# Mutations in an antibody Fv modelled against a Dactylosporangium recombinase-domain protein

The target was the resolvase/invertase-type recombinase catalytic domain-containing protein from Dactylosporangium.

Target sequence: MDANLPPLRAVIYLRQMTHVAECAAHADRHGYDTVDTVHDPDGVLLQELLNRAMLGELDVIVTWDYAGLPHNTVPRVELVEQSR

Starting Fv, numbered sequentially along each chain: VH: QVQLLESGGKLVKPGGSLRLSCAASGFSFRSKPMIWIRQAPGKGLEWISYISKDSSTIIYADSLMGRFTISRDNAKNSLYLQMNSLRTEDTAVYYCARVLVTILTRDETVDIVDHWGQGTLVTVSS VL: DIVMTQSPLSLPVTPGEPASISCRSSQSLLNSNGLNALEWYLQKPGQSPQLLIYLASNRFSGVPDRFSGSGSGTDFTLKISRVEAEDAGVYYCMQTFQKPYTFGGGTKVEIK

Computed backbone of the complex, before any changes:
Amino acid sequence: MDANLPPLRAVIYLRQMTHVAECAAHADRHGYDTVDTVHDPDGVLLQELLNRAMLGELDVIVTWDYAGLPHNTVPRVELVEQSR
Amino acid sequence: QVQLLESGGKLVKPGGSLRLSCAASGFSFRSKPMIWIRQAPGKGLEWISYISKDSSTIIYADSLMGRFTISRDNAKNSLYLQMNSLRTEDTAVYYCARVLVTILTRDETVDIVDHWGQGTLVTVSS
Amino acid sequence: DIVMTQSPLSLPVTPGEPASISCRSSQSLLNSNGLNALEWYLQKPGQSPQLLIYLASNRFSGVPDRFSGSGSGTDFTLKISRVEAEDAGVYYCMQTFQKPYTFGGGTKVEIK
């Protein structure tokens, strides 16, 4: 175990903020460094978020459910609703 | 389990100094902004100071007039408040609290403060 | 500074009855994305405050569903549908729209 590795950088992405506290608690339990929390009610910021992931600016997207996220690409996506 | 535990509160004379500590456990302390809030006996709550996770942003309530200094040691999971030139009106229970999440929209922030410590009593009296 | 005004100052309630607490801010707490930067806390006797509601209407984890928050902009309400003995204490609203964060003056709920 290498305790010197930097924590994974997480972005919380939500269309609705109803469950933002649960997403933050999830990130905290996994030891992630939450670098951004994105409120995207219109879905217009999702592609830019995915572009940042492709550029290596984040490691994990934490969200509540399947709100339009691409299946099987890009950074690790964690769905808090189902992990509970 | 999230825990915040303040210590260092005691009786001091006006003009004196005191350092408060807040020990954090059960969460990623280094990833969370932290705040101090105080409550004078029988009174309401007053925010005092804020420190970002890397200490790059530090903000104080204007009423403190530069007499208090917030700091943190992420390696020790500890938050501190150095209080100088203490006055009788500084008598209060002092709480540390964590900011669970900051929601940033353009240049606006919304903070969610979810957990408070037990508090430590500072009494400033002759 | 944003001034937060709570009413009533004191609220005696018979167990099982509803309670309603008002909080008004001197300026809007609604951000450009439609989020209200308002939280509700309960401070039980001899304890530190605990979070009940965030973003004006979202119940924090573990908070019973008899607690609900509503309102937007400058006018906010906390409701308890059926008050229980453990709900006694002082309730505070707080804004995090801007620093300094500011609190309402508190509403003392007593079970009678």

All structures were computed, so every effect on binding is a prediction rather than a measurement.

## Heavy Arg30Leu

For heavy Arg30Leu, predicted binding was flat. In CDR-H1, the arginine had rested against Pro7 in a target loop, and leucine did the same, while heavy Phe27 gained a contact with target Asp28. Either side chain can offer a proline nonpolar surface, which may explain the tolerance. The starting design remained the parent.

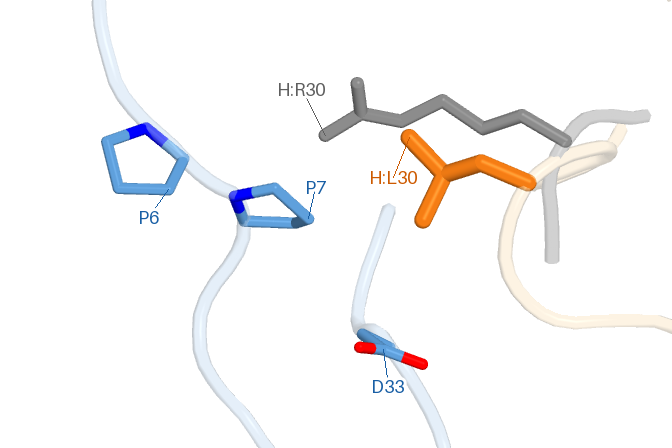
Heavy Arg30Leu, with the old side chain in gray, the new one in orange and target Pro6, Pro7 and Asp33 in blue. Throughout, dashed lines are the polar contacts of just the one model drawn; a bond that most other predictions lack is treated as absent in the text.

## Light Tyr54Arg

Relative to the parent, light Tyr54Arg weakened the modelled association. This framework tyrosine had hydrogen-bonded to the backbone of target Thr18 and Ala21 and lain against the helix at Val20 and Ala21. Arginine kept the Val20 contact and bonded to the target Met17 backbone instead.

The pose also shifted. Heavy Ser28 and Arg30 engaged target Asp33, but heavy Lys32 and Lys53 lost their salt bridges and heavy Leu100 left target Ala21. A charged group may have suited this nonpolar patch poorly, and the candidate was dropped.

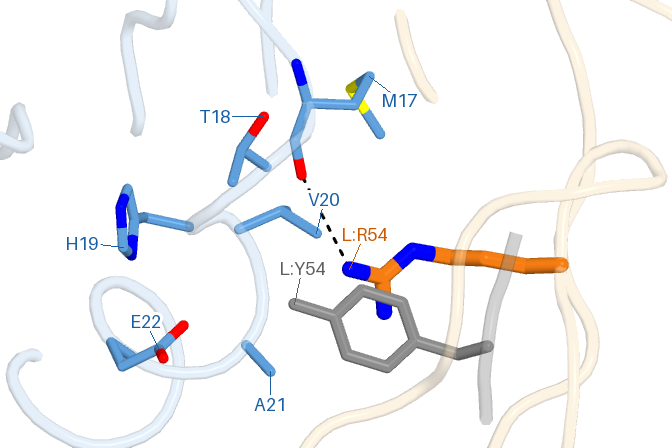
Light Tyr54Arg beside the target segment from Met17 to Glu22.

## Light Phe60Leu

Light Phe60Leu produced essentially unaltered binding in the prediction. The CDR-L2 phenylalanine had leaned on target Ala21, which the smaller leucine only grazed. The ring therefore appeared to contribute little, and the parent was retained.

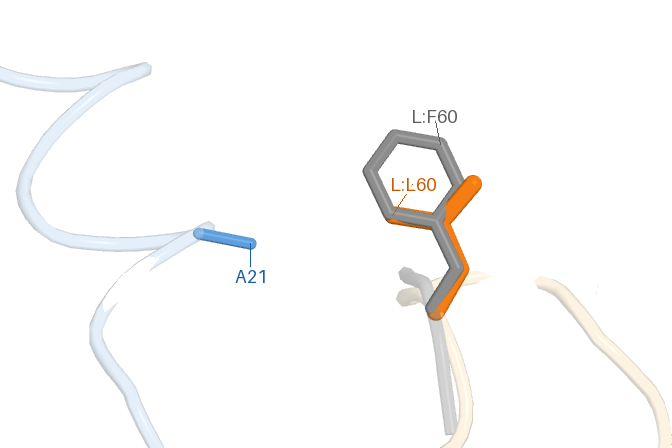
Light Phe60Leu next to target Ala21.

## Light Phe60Gly

Light Phe60Gly kept predicted affinity about the same. Removing the side chain ended the contact with target Ala21. Elsewhere, heavy Thr105 met target His39, and heavy Lys53 lost its salt bridge to target Asp33. Like the leucine result, this suggested that light position 60 was dispensable for binding. The mutation was not adopted.

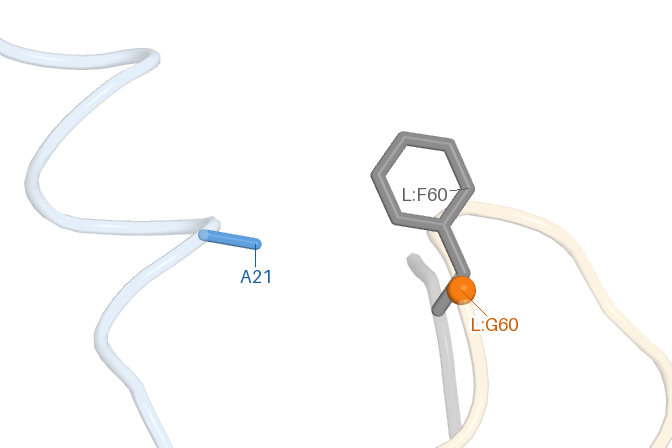
Light Phe60Gly next to target Ala21.

## Heavy Ser28Val

In silico, the affinity of heavy Ser28Val improved over the parent. The CDR-H1 serine had made a backbone hydrogen bond to target Asp28, whereas valine settled against the target loop at Gly31 and Tyr32. Its extra bulk probably covered surface that serine could not. This candidate became the parent.

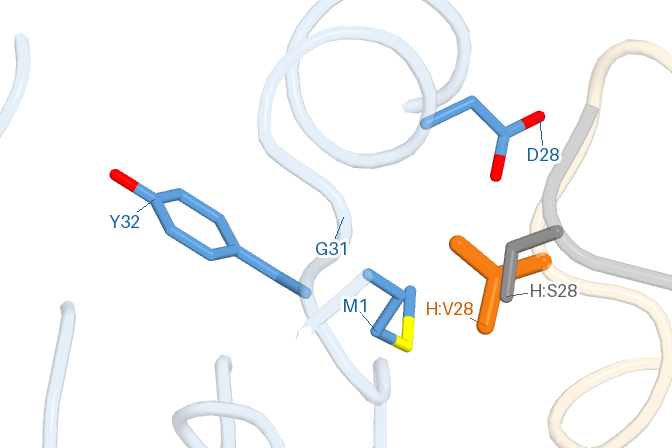
Heavy Ser28Val with target Asp28, Gly31 and Tyr32.

## Light Tyr54Ser

Light Tyr54Ser was predicted to make no real difference to binding. In this parent, tyrosine had bonded to the target Thr18 backbone and touched Val20 and Ala21. Serine made no lasting contact, although light Leu55 reached target Met17 and may have compensated. The earlier arginine penalty thus seemed to involve more than loss of the tyrosine. The parent was unchanged.

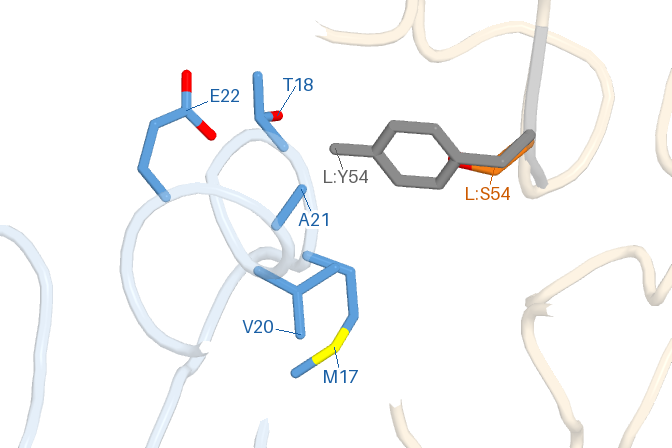
Light Tyr54Ser near target Met17, Thr18, Val20 and Ala21.

## Heavy Arg30Gln

The prediction for heavy Arg30Gln was that binding stayed level. Arginine had lain against target Pro7, while the shorter, neutral glutamine only brushed Pro7 and Asp33. With leucine also tolerated, neither the charge nor close packing seemed necessary here. Arginine was kept.

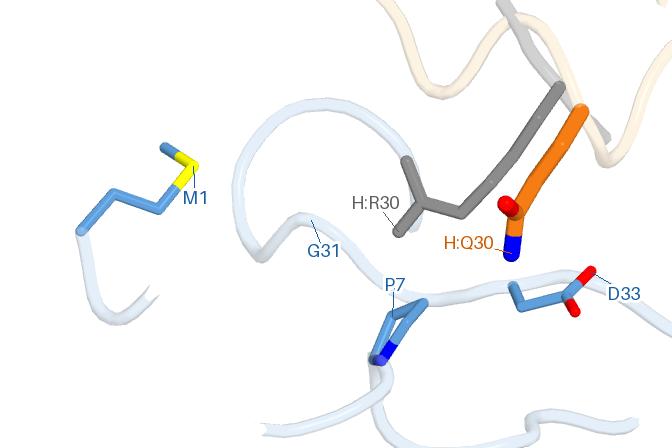
Heavy Arg30Gln with target Pro7, Gly31 and Asp33.

## Heavy Lys53Arg

Compared with the parent, heavy Lys53Arg strengthened the computed association. The CDR-H2 lysine had only skimmed target Thr34 and Val35, but arginine hydrogen-bonded to the Val35 backbone. Its longer reach and guanidinium donors plausibly suited an exposed loop carbonyl.

Heavy Val28 also extended its contacts to target Pro7 and Asp33, and heavy Val2 met target Asp28. Against these gains, heavy Lys32 lost its salt bridge to target Asp28, and heavy Ser31 and Leu100 parted from target Asp33 and Ala21, respectively. The new parent carried heavy Ser28Val + Lys53Arg.

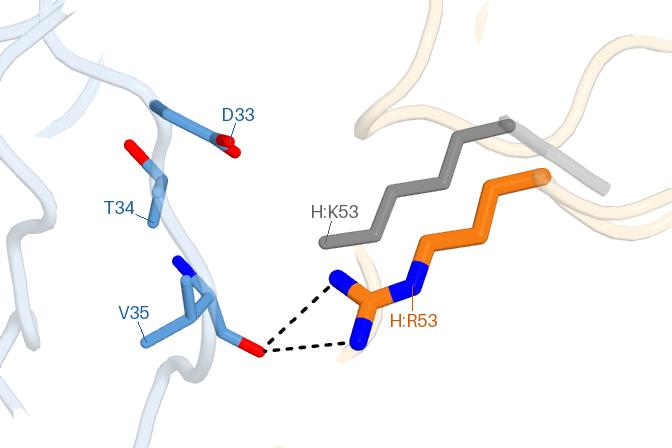
Heavy Lys53Arg alongside target Asp33, Thr34 and Val35.

## Light Tyr54Phe

Light Tyr54Phe gave much the same predicted binding as the parent. Without the hydroxyl, the hydrogen bonds to the backbone of target Thr18 and Ala21 disappeared, and the ring stayed on Val20 but left Ala21. Those bonds apparently added little net stability, consistent with the serine result. Tyrosine was retained.

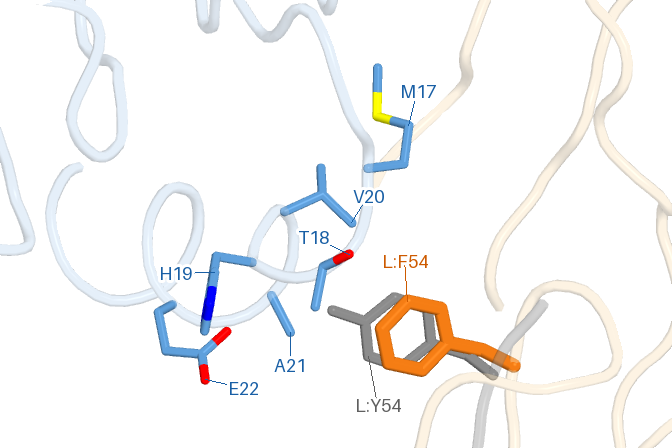
Light Tyr54Phe beside target residues Met17 through Glu22.

## Heavy Val28Ser

The reversion heavy Val28Ser lowered predicted affinity. Valine had covered target Pro7, Gly31, Tyr32 and Asp33, while serine made only glancing contact with Asp28, Tyr32 and Asp33. Heavy Val2 and Thr102 lost packing too. Heavy Lys32 and Arg53 gained salt bridges to target Asp28 and Asp33, respectively, but these evidently did not make up the loss. Valine stayed in the parent.

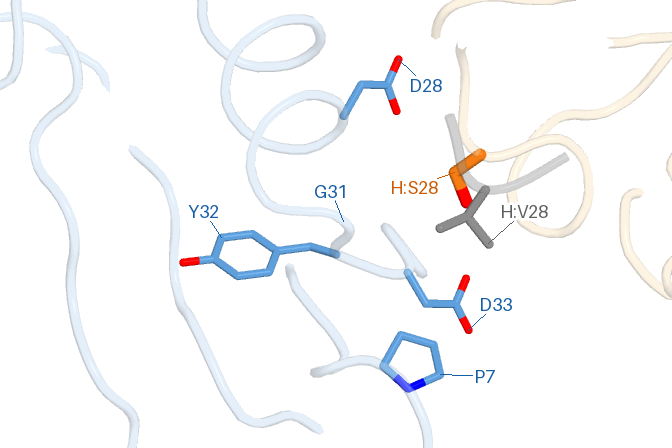
Heavy Val28Ser among target Pro7, Asp28, Gly31, Tyr32 and Asp33.

## Heavy Thr102Ile

The computed affinity of heavy Thr102Ile rose above that of the parent. In CDR-H3, threonine had contacted target Met17 and the strand residues Thr37, Val38 and His39. Isoleucine kept all but Val38, while heavy Thr105 reached target Val44 and light Asn33 bonded to the target His39 backbone. A larger, nonpolar side chain probably fitted better beside the methionine, though the neighbouring gains may also have helped. The mutation was carried forward with heavy Ser28Val + Lys53Arg.

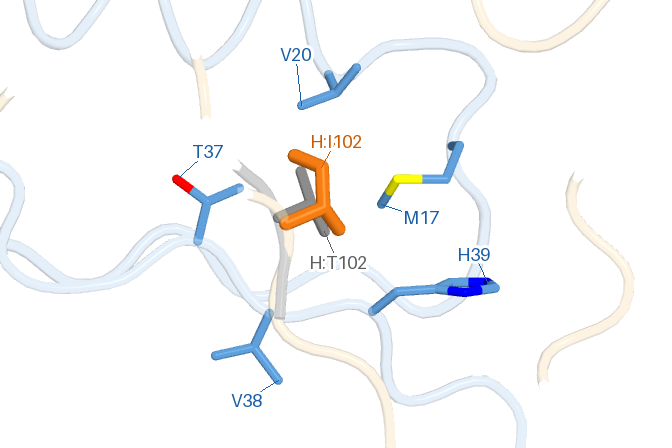
Heavy Thr102Ile with target Met17, Thr37, Val38 and His39.

## Light Tyr54Arg in the triple-mutant parent

In this background, light Tyr54Arg was again predicted to impair binding. Arginine preserved the contacts with target Val20 and Ala21 but lost the tyrosine's bonds to the backbone of Met17, Thr18 and Val20. Light Asn58 picked up a bond to the target Met17 backbone, and heavy Val28 left target Gly31. Because serine and phenylalanine had been tolerated in earlier parents, the long, charged side chain was a likelier cause than the missing bonds. The candidate was discarded.

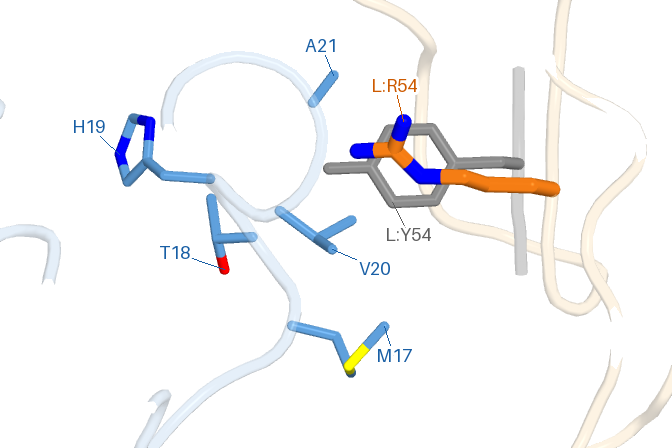
Light Tyr54Arg against the target stretch from Met17 to Ala21.

## Heavy Val28Leu

With heavy Val28Leu, modelled binding held steady. Leucine maintained valine's contacts with target Pro7, Tyr32 and Asp33 but not Gly31, and light Tyr54 drew away from target Ala21. The site seemed to accept additional bulk without rewarding it, so valine was kept.

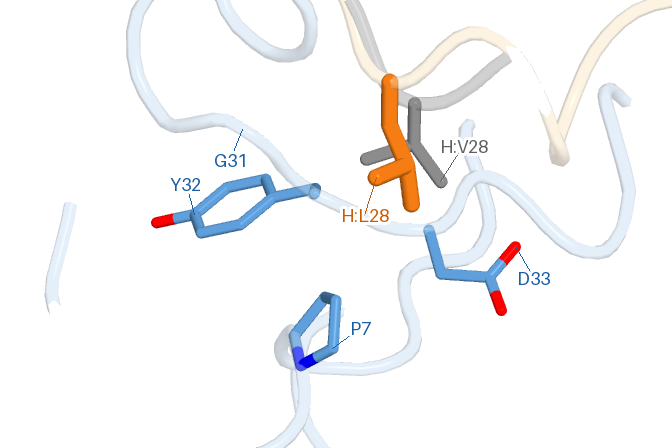
Heavy Val28Leu with target Pro7, Gly31, Tyr32 and Asp33.

## Heavy Val28Thr

Relative to the parent, heavy Val28Thr did not appreciably alter the predicted association. Threonine, similar in shape to valine, still touched target Asp33 but gave up Pro7 and replaced the packing at Gly31 and Tyr32 with hydrogen bonds to their backbone. Polar contacts could apparently stand in for nonpolar ones when the side chain was larger than serine. The parent stood.

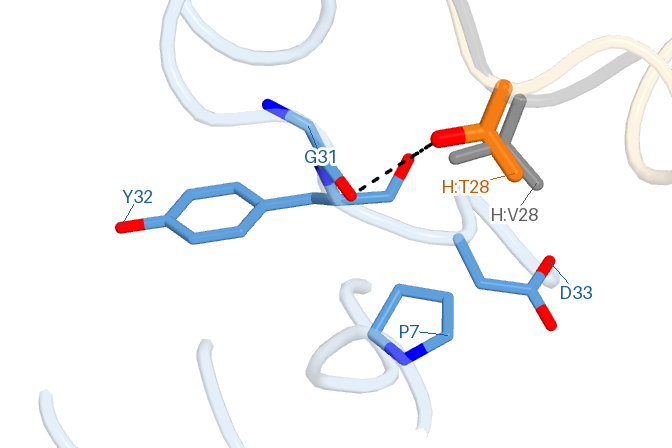
Heavy Val28Thr near target Pro7, Gly31, Tyr32 and Asp33.

## Light Leu35Ile

Light Leu35Ile yielded roughly unchanged computed binding. The CDR-L1 leucine had sat against target Met17 and His39, which isoleucine scarcely reached. Light Asn33 also lost its hydrogen bonds and packing with target His39. These losses did not explain the neutral result, and the mutation was not taken forward.

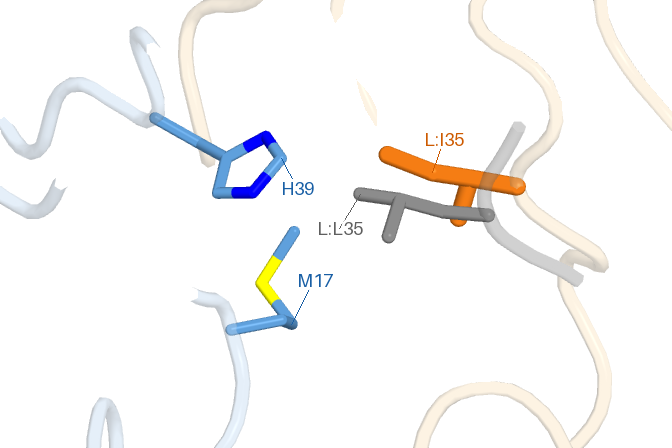
Light Leu35Ile beside target Met17 and His39.

## Final design and the features the predictions favored

The best design was heavy Ser28Val + Lys53Arg + Thr102Ile. It was predicted to bind far better than the starting Fv, and its interface was modelled with confidence.

Final sequence: VH: QVQLLESGGKLVKPGGSLRLSCAASGFVFRSKPMIWIRQAPGKGLEWISYISRDSSTIIYADSLMGRFTISRDNAKNSLYLQMNSLRTEDTAVYYCARVLVIILTRDETVDIVDHWGQGTLVTVSS VL: DIVMTQSPLSLPVTPGEPASISCRSSQSLLNSNGLNALEWYLQKPGQSPQLLIYLASNRFSGVPDRFSGSGSGTDFTLKISRVEAEDAGVYYCMQTFQKPYTFGGGTKVEIK

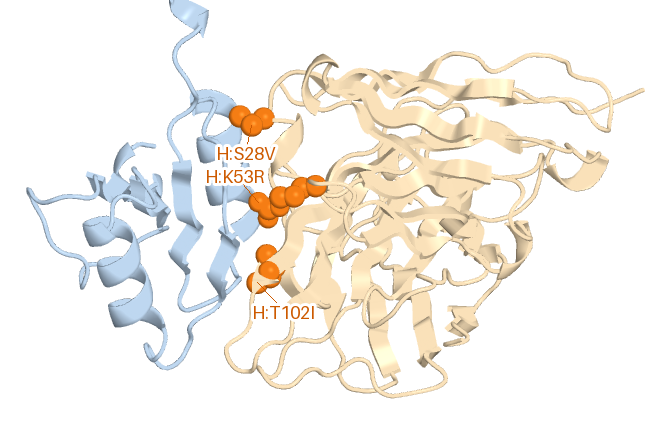
The final complex, with the target in pale blue, the Fv in pale orange and the mutated side chains as orange spheres.

The predictions favored a side chain larger than serine at heavy position 28, facing target Pro7 and the Gly31 to Asp33 loop, where valine, leucine and threonine served about equally. They preferred arginine to lysine at heavy position 53, within reach of the target Val35 backbone. At heavy position 102, they preferred nonpolar isoleucine to threonine against target Met17, Thr37 and His39.

Around these sites in the final model, heavy Ile103 paired its backbone with the target strand at Thr37 and His39, heavy Arg98 formed a salt bridge with target Asp28, and light Asn33 hydrogen-bonded to target His39. These positions were never mutated, so their side-chain requirements remained untested.

Heavy position 30 and light positions 35 and 60 tolerated the replacements tried, and light position 54 accepted uncharged tyrosine, phenylalanine or serine. The choices the predictions disfavored were serine at heavy position 28 and arginine at light position 54, beside the target's nonpolar Val20 and Ala21.